# Side-chain replacements in a nanobody against an Mrr-like domain

The target was the restriction system protein Mrr-like N-terminal domain-containing protein from an Actinomycetes bacterium, possibly just one domain of it.

Target sequence: MTEKWPTSAELTEAFLRVLSRSGGSATVTELDLGVIEEIKLSTTLLAVKRSGNRGEIQYRLAWVRTKAKQNGLVTREADRNWKITDKGQAQVK

Starting nanobody: QVQLQESGGGLVQPGGSLRLSCAASGSISNIFLMGWYRQPPGKQREWVATIYRSGSIDYADSVKGRFAISRDNAKNTVYLQMNDLKPEDTAVYYCNALKGLNLSWGQGTQVTVSS

Predicted structure:
């Protein structure tokens, strides 16, 4: 059977947990790697490409961050860190 | 670039043990995870075990309790201790490593479990 991707909801939950556990602020690379570990993403899925050299997981996690920002759960900091808001912290499971 | 070299494969009888090694070289700082996959004859490559930089470890159900992954950070080497080997463990065993979001693979080492 082909492995299934985690849903956007599952990725968002993992993203917020990872960011919160990182002291509420982390770089994109730290967050992507943290989520990969948190959900135990297989290297089969890690190897899947979206386009060119961009991985499918990178694409999905970029979308997660964009929606989380739109929903007020995180902000993008000037030092290239993503920071969790009080609203985002309240949604950490 | 991370280069990986597996070793320790061979022929072993059912019930026997082997220890595989995977040495990482090149640009090895900040490797996030290393792991083992295997490809049995005529079958697709399948996951065996992963060790994360954090120390977290996961195993495929088919090897749980029989295989142990470990790491020697001073040598940049990951090991797979394989105990109670069965004919179905026969495969080429591949090591991989994730640095950033880039995967690197070794060339593989043959393990054959046969009487």
């Amino acid at each position: 059977m082909t492995e299934k991707w985690p849903t956007s909801a599952e990725l968002t939950e993992a993203f917020l947990r990872v960011l919160s556990r990182s002291g509420g602020s982390a770089t994109v690379t730290e967050l992507d790697l943290g989520v990969i570990e948190e959900i135990k993403l297989s290297t089969t899925l890690l190897a899947v490409k979206r386009s060119g050299n961009r991985g499918e997981i990178q694409y999905r996690l970029a979308w997660v961050r964009t929606k989380a920002k739109q929903n007020g759960l995180v902000t993008r900091e000037a030092d290239r860190n993503w920071k969790i808001t009080d609203k985002g912290q309240a949604q950490v499971k | 670039q991370v280069q990986l070299q597996e070793s320790g494969g061979g022929l072993v009888q059912p019930g026997g043990s082997l220890r595989l090694s995977c040495a990482a070289s090149g640009s090895i700082s900040n490797i996030f995870l290393m792991g083992w996959y295997r490809q049995p004859p005529g079958k697709q490559r399948e996951w065996v075990a992963t060790i994360y930089r954090s120390g977290s470890i996961d195993y495929a159900d088919s090897v749980k309790g029989r295989f142990a992954i470990s790491r020697d950070n001073a040598k940049n080497t990951v090991y797979l201790q394989m105990n109670d080997l069965k004919p179905e463990d026969t495969a080429v065993y591949y090591c991989n490593a994730l640095k950033g979001l880039n995967l690197s693979w070794g060339q593989g080492t043959q393990v054959t479990v046969s009487s």

The site was mostly helical, with exposed hydrophobic residues (Leu33, Ile36, Leu46, Ala47), polar ones such as Glu37, Thr43 and Gln58, and Lys40 and Lys49 in loops. Numbering ran sequentially along each chain, rather than by an antibody scheme.

All structures and binding outcomes here came from computation, with nothing measured experimentally. Each round modified the best design so far, called the parent.

## Round 1: L101F and L103V

Introducing L101F and L103V into the binder raised its predicted affinity. In CDR3, Leu101 had packed only against target Gln58. Phe101 also reached Asp32, Leu33 and Ile36, and its backbone hydrogen-bonded to Lys49. Val103 kept leucine's contacts with target Thr43, Leu46 and Ala47. The broad ring plausibly covered the helix better, though neither replacement was tested alone. Both were carried forward.

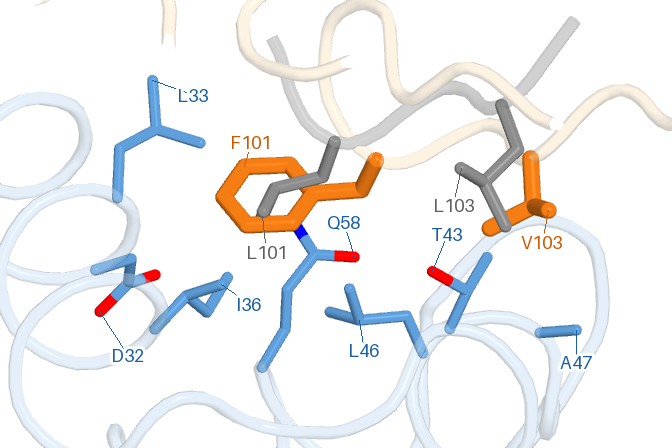
L101F and L103V, with old side chains gray, new ones orange, and target residues including Leu33, Ile36, Thr43 and Gln58 blue. Only one of the repeated predictions is pictured each time, with dashes for its possible hydrogen bonds; some don't hold up in repeat predictions, and the text doesn't count them.

## Round 2: D58V and F101L

For D58V with F101L, predicted binding was much lower, and no reliable pose emerged. The pair removed CDR2's salt bridge to target Lys40 and the ring at binder position 101, so either could have been responsible.

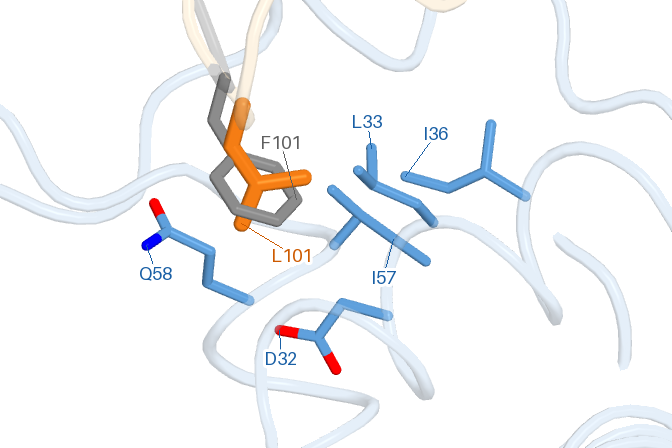
F101L beside target Asp32, Leu33, Ile36 and Gln58.

## Round 3: F32K and L98F

Relative to the parent, F32K with L98F was predicted to bind far worse, with its placement uncertain. Binder Phe32, in CDR1, had rested on target Leu33 and Glu37, and Leu98, in CDR3, on target Leu46. A charged lysine may have been a poor cover for the exposed Leu33.

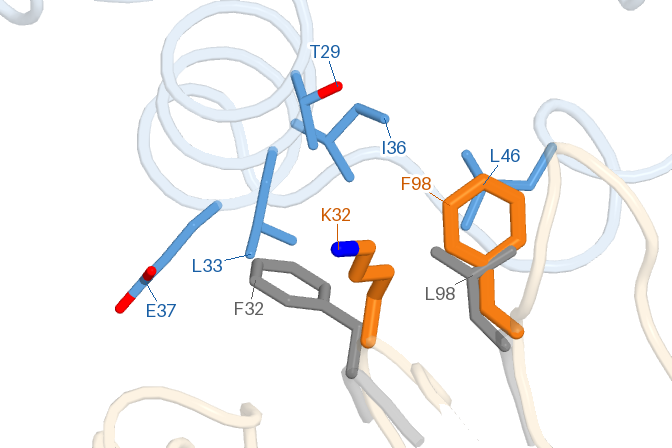
F32K and L98F near target Leu33, Ile36, Glu37 and Leu46.

## Round 4: F101T

Introducing F101T sharply lowered predicted affinity and left no dependable model of the complex. This lone replacement showed that Phe101 mattered in the parent. Small, polar threonine presumably could not span the target surface from Leu33 and Ile36 to Gln58.

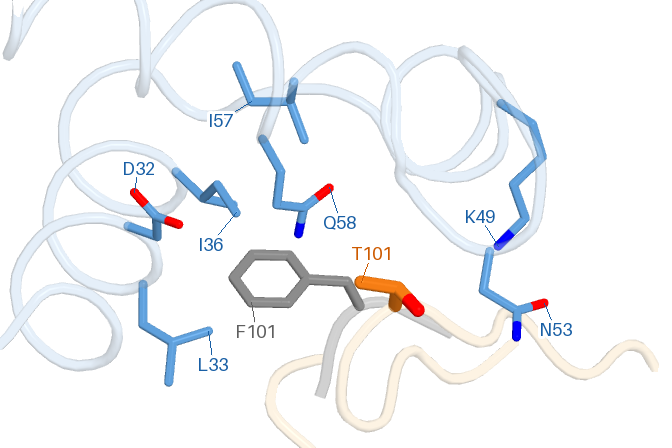
F101T with target Leu33, Ile36, Lys49 and Gln58.

## Round 5: L33T and F101L

For L33T with F101L, computed binding was far lower, and the pose was unresolved. The binder's Leu33, in CDR1, had only grazed target Thr43 and Leu46. Losing the extensive packing of Phe101 seemed the likelier cause.

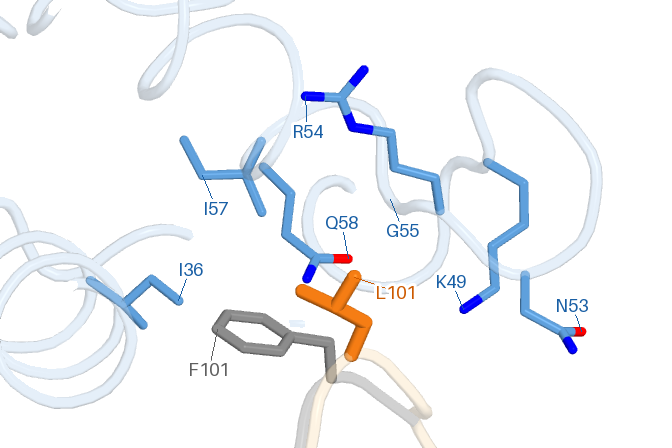
F101L laid onto the parent's pose, near target Ile36, Lys49 and Gln58.

## Round 6: F32Y and F101L

Against the parent, F32Y with F101L was expected to bind much worse and could not be placed reliably. Tyrosine preserved the ring that had faced target Leu33 and Glu37, adding only a hydroxyl. Suspicion again fell on F101L, although the starting design had managed with Leu101 when paired with Leu103.

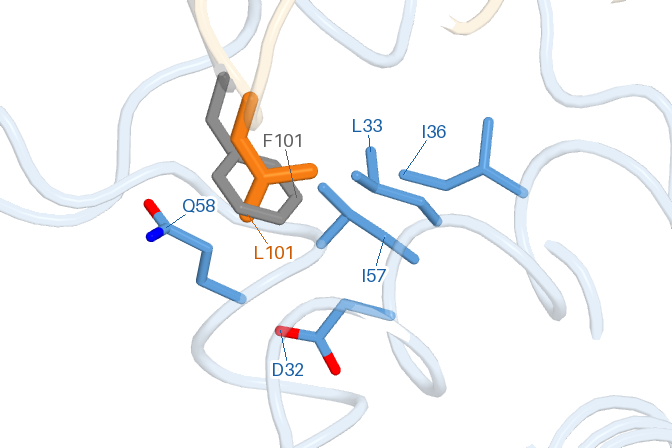
F101L next to target Leu33, Ile36, Ile57 and Gln58.

## Round 7: S56N

Introducing S56N raised the modelled affinity. Ser56, in CDR2, had scarcely reached target Glu37, whereas Asn56 hydrogen-bonded to it, joining binder Ser54. The longer amide probably put a donor within easier reach of the carboxylate. This design became the parent.

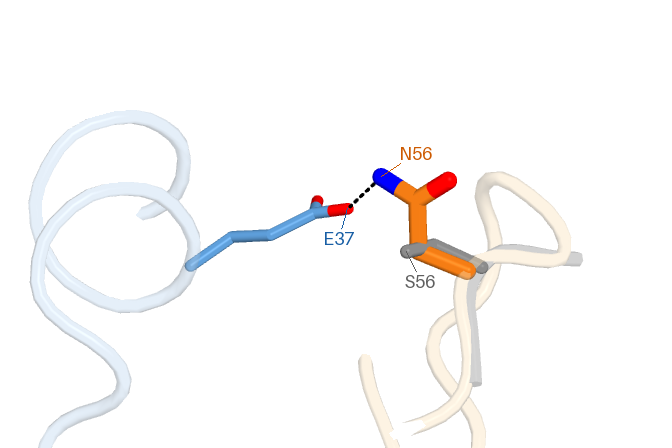
S56N and target Glu37.

## Round 8: L33Y and R53M

For L33Y with R53M, predicted binding was much lower. Binder Tyr33 gained a hydrogen bond to target Thr43 and packing on Leu46, but neutral Met53 could not keep the salt bridge from Arg53, in CDR2, to target Glu30. Binder Val103 also lost Leu46 and Ala47, perhaps displaced by the tyrosine. The losses evidently outweighed the new contacts.

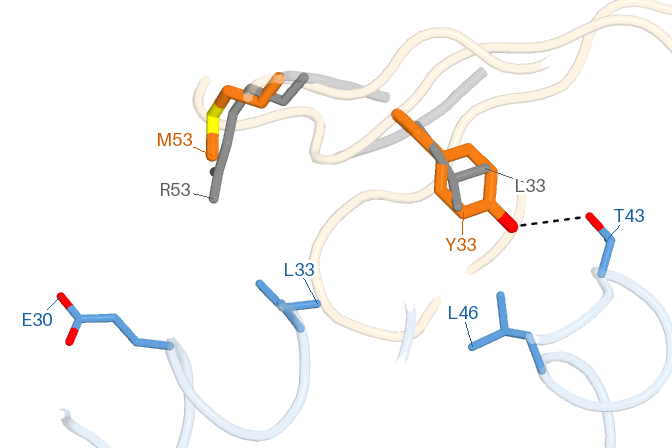
L33Y and R53M with target Glu30, Leu33, Thr43 and Leu46.

## Round 9: S54G and F101H

Compared with the parent, S54G with F101H was predicted to bind worse, in a different pose. Gly54 lacked the hydroxyl that had bonded to target Glu37 and instead made a backbone-to-backbone hydrogen bond with Ser22. His101 packed only on target Thr29. Its smaller, more polar ring may have suited the Leu33 and Ile36 patch less well.

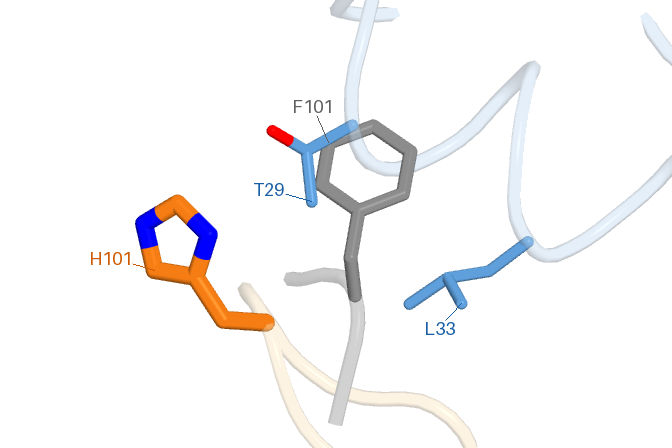
F101H with target Thr29 and Leu33, the old binder laid onto the new pose.

## Round 10: F32M and S54D

Introducing F32M and S54D greatly lowered expected affinity, and no trustworthy pose was found. Methionine removed the flat ring over target Leu33, while aspartate put a negative charge where serine had bonded to target Glu37. Repulsion between the carboxylates was one plausible cause.

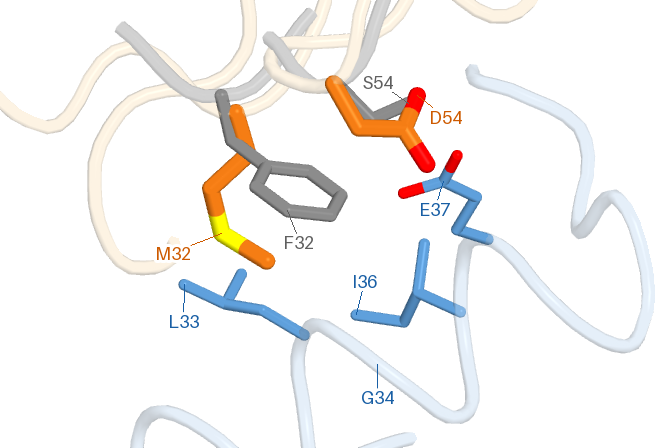
F32M and S54D laid onto the parent's pose, beside target Leu33, Ile36 and Glu37.

## Round 11: N56S and D58V

For N56S with D58V, predicted binding was about steady. This time Ser56 did hydrogen-bond to target Glu37, so that bond did not require asparagine. Val58 still packed against target Lys40 without the salt bridge, suggesting that the charge pair was dispensable here and pointing to F101L as the problem in round 2. The parent was retained.

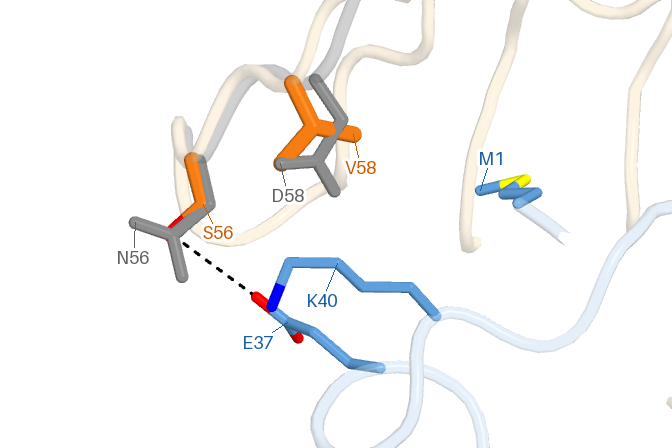
N56S and D58V with target Glu37 and Lys40.

## Round 12: N102I and V103F

Relative to the parent, N102I with V103F was modelled to bind far worse. Asn102 had brushed target Lys49, while Ile102 made no stable contact. Phe103 kept target Thr43 and Leu46 but lost Ala47. Binder Tyr37 also lost its hydrogen bond to the Thr43 backbone, and Asn96 its packing on that residue. The ring may have been too bulky to let these neighbors sit close.

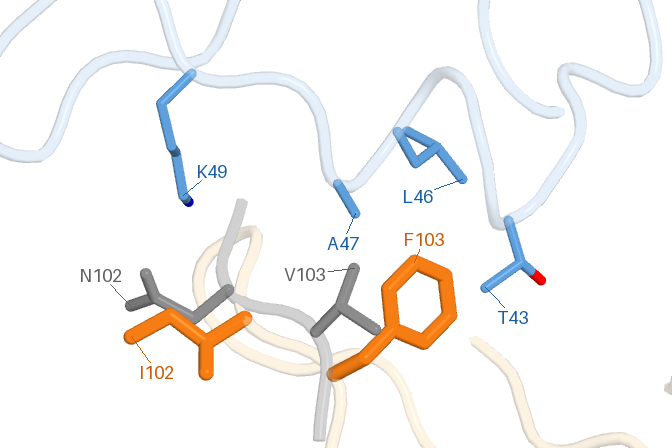
N102I and V103F near target Thr43, Leu46, Ala47 and Lys49.

## Round 13: R53S and V103L

Introducing R53S and V103L lowered predicted affinity by a large margin. Ser53 gave up the salt bridge to target Glu30. Leu103 touched only target Thr43, where valine had also reached Leu46 and Ala47. Leucine had contacted all three in the starting design, so size alone did not explain this.

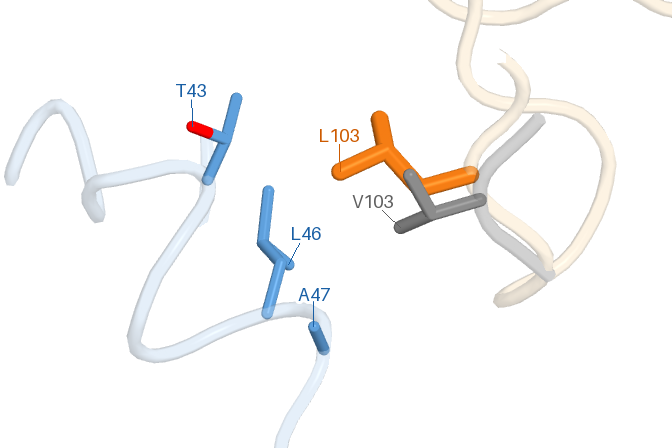
V103L with target Thr43, Leu46 and Ala47.

## Round 14: F32S and N56G

For F32S with N56G, computed binding was far lower. Ser32 still touched target Leu33 but no longer Glu37, and Gly56 lost the hydrogen bond to Glu37. Binder Phe101 traded target Leu33 for Ile57. New hydrogen bonds to target Thr43 and Lys49 apparently could not offset the thinner coverage of the helix.

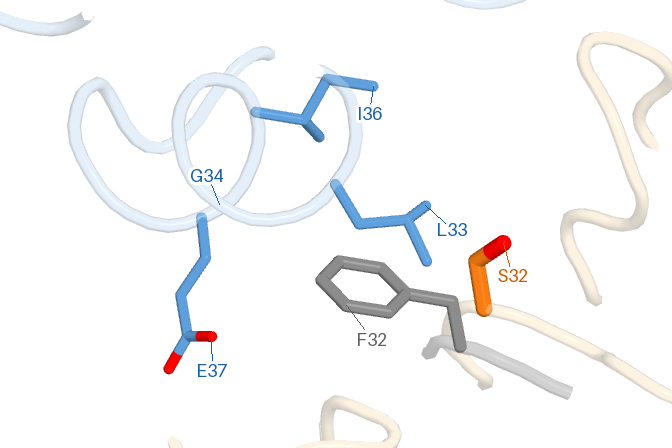
F32S beside target Leu33, Ile36 and Glu37.

## Round 15: Y52K

Against the parent, Y52K was predicted to bind much worse, with no credible pose. Tyr52, in CDR2, had packed against target Glu37. Lysine might have paired with that acid, but this single replacement suggested that the ring's flat surface was worth more than a complementary charge. Nearby target Lys40 may also have repelled it.

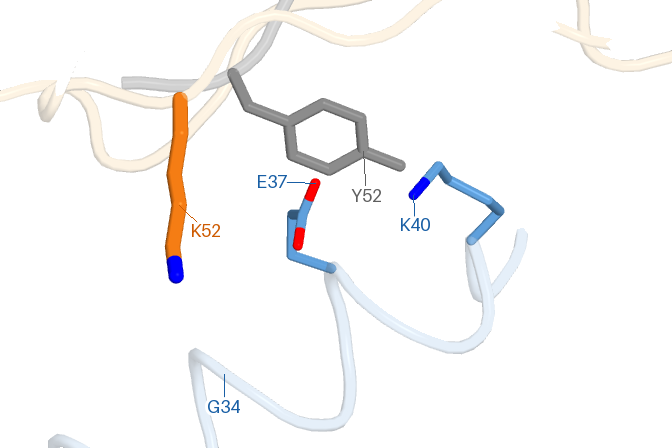
Y52K with target Gly34, Glu37 and Lys40.

## Round 16: L98Y and G100E

Introducing L98Y and G100E greatly raised predicted affinity. Leu98 had packed on target Leu46 alone, while Tyr98 bridged Leu46 and Ile36. Gly100 had grazed target Leu33, and Glu100 made no lasting contact. Binder Phe101 gained target Thr29, and Asn102 hydrogen-bonded to Lys49. Wider packing by tyrosine was the visible explanation, but replacing a flexible glycine could also have shaped CDR3. Both were carried forward.

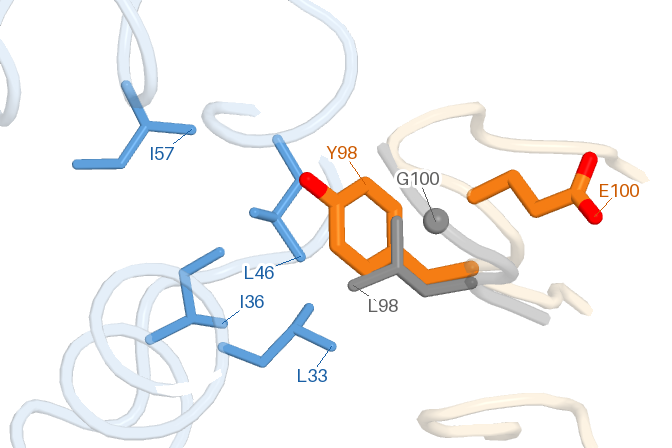
L98Y and G100E near target Leu33, Ile36, Leu46 and Ile57.

## Round 17: R53Q and S54D

For R53Q with S54D, expected binding was much lower, and the pose shifted. Arg53 had only brushed target Leu33 in this parent, and neither new side chain held a contact. Binder Ser54's hydrogen bond to Glu37 disappeared, as did Asn96's to Thr43 and Phe101's packing on Thr29. Making CDR2 more negative beside an acidic helix probably hurt.

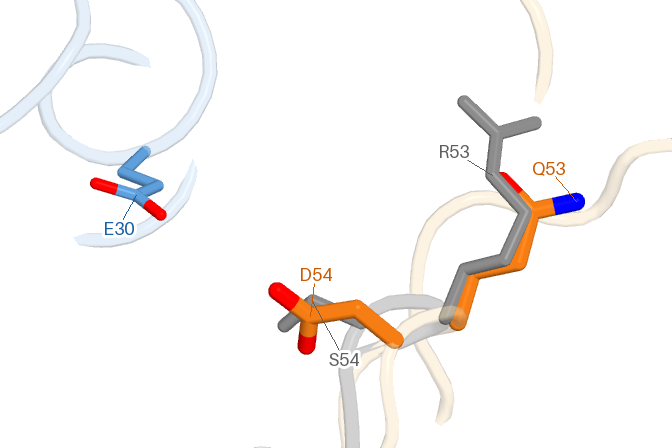
R53Q and S54D with target Glu30, the old binder laid onto the new pose.

## The best design

The round 16 design, carrying S56N, L98Y, G100E, L101F and L103V, was the best overall. It had a confidently modelled interface and was predicted to bind far better than the start.

Final sequence: QVQLQESGGGLVQPGGSLRLSCAASGSISNIFLMGWYRQPPGKQREWVATIYRSGNIDYADSVKGRFAISRDNAKNTVYLQMNDLKPEDTAVYYCNAYKEFNVSWGQGTQVTVSS

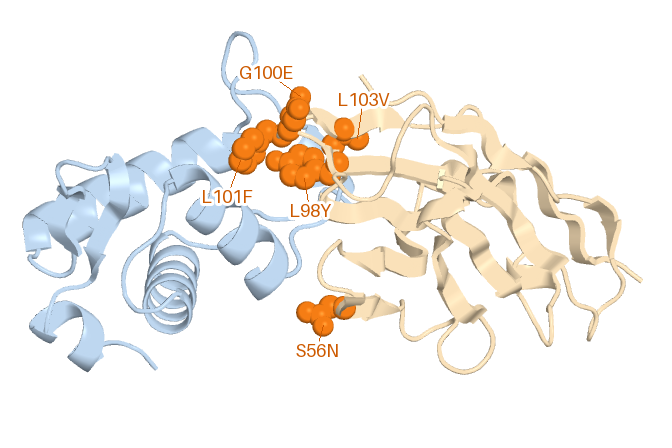
The final complex, with the target pale blue, the binder pale orange and side chains that differ from the start as orange spheres.

## What the predictions favored

The predictions favored aromatic cover for the target's exposed hydrophobic surface: binder Phe101 across Thr29, Asp32, Leu33 and Gln58, Phe32 over Leu33 and Ile36, and Tyr98 between Ile36 and Leu46. Around target Glu37, they favored the Tyr52 ring and neutral hydrogen-bond donors, Ser54 and Asn56. Compact Val103 suited target Thr43, Leu46 and Ala47, with binder Tyr37, Asn96 and Trp105 also gathered around Thr43. Binder Asn102 bonded to target Lys49, while the Asp58 salt bridge to Lys40 appeared optional.

The clearest things to avoid were threonine at binder position 101 and lysine at 52, each tested alone. Paired replacements also argued, less directly, against leucine or histidine at 101, changing Phe32 or Arg53, enlarging Val103, and placing an acid at 54 beside target Glu37.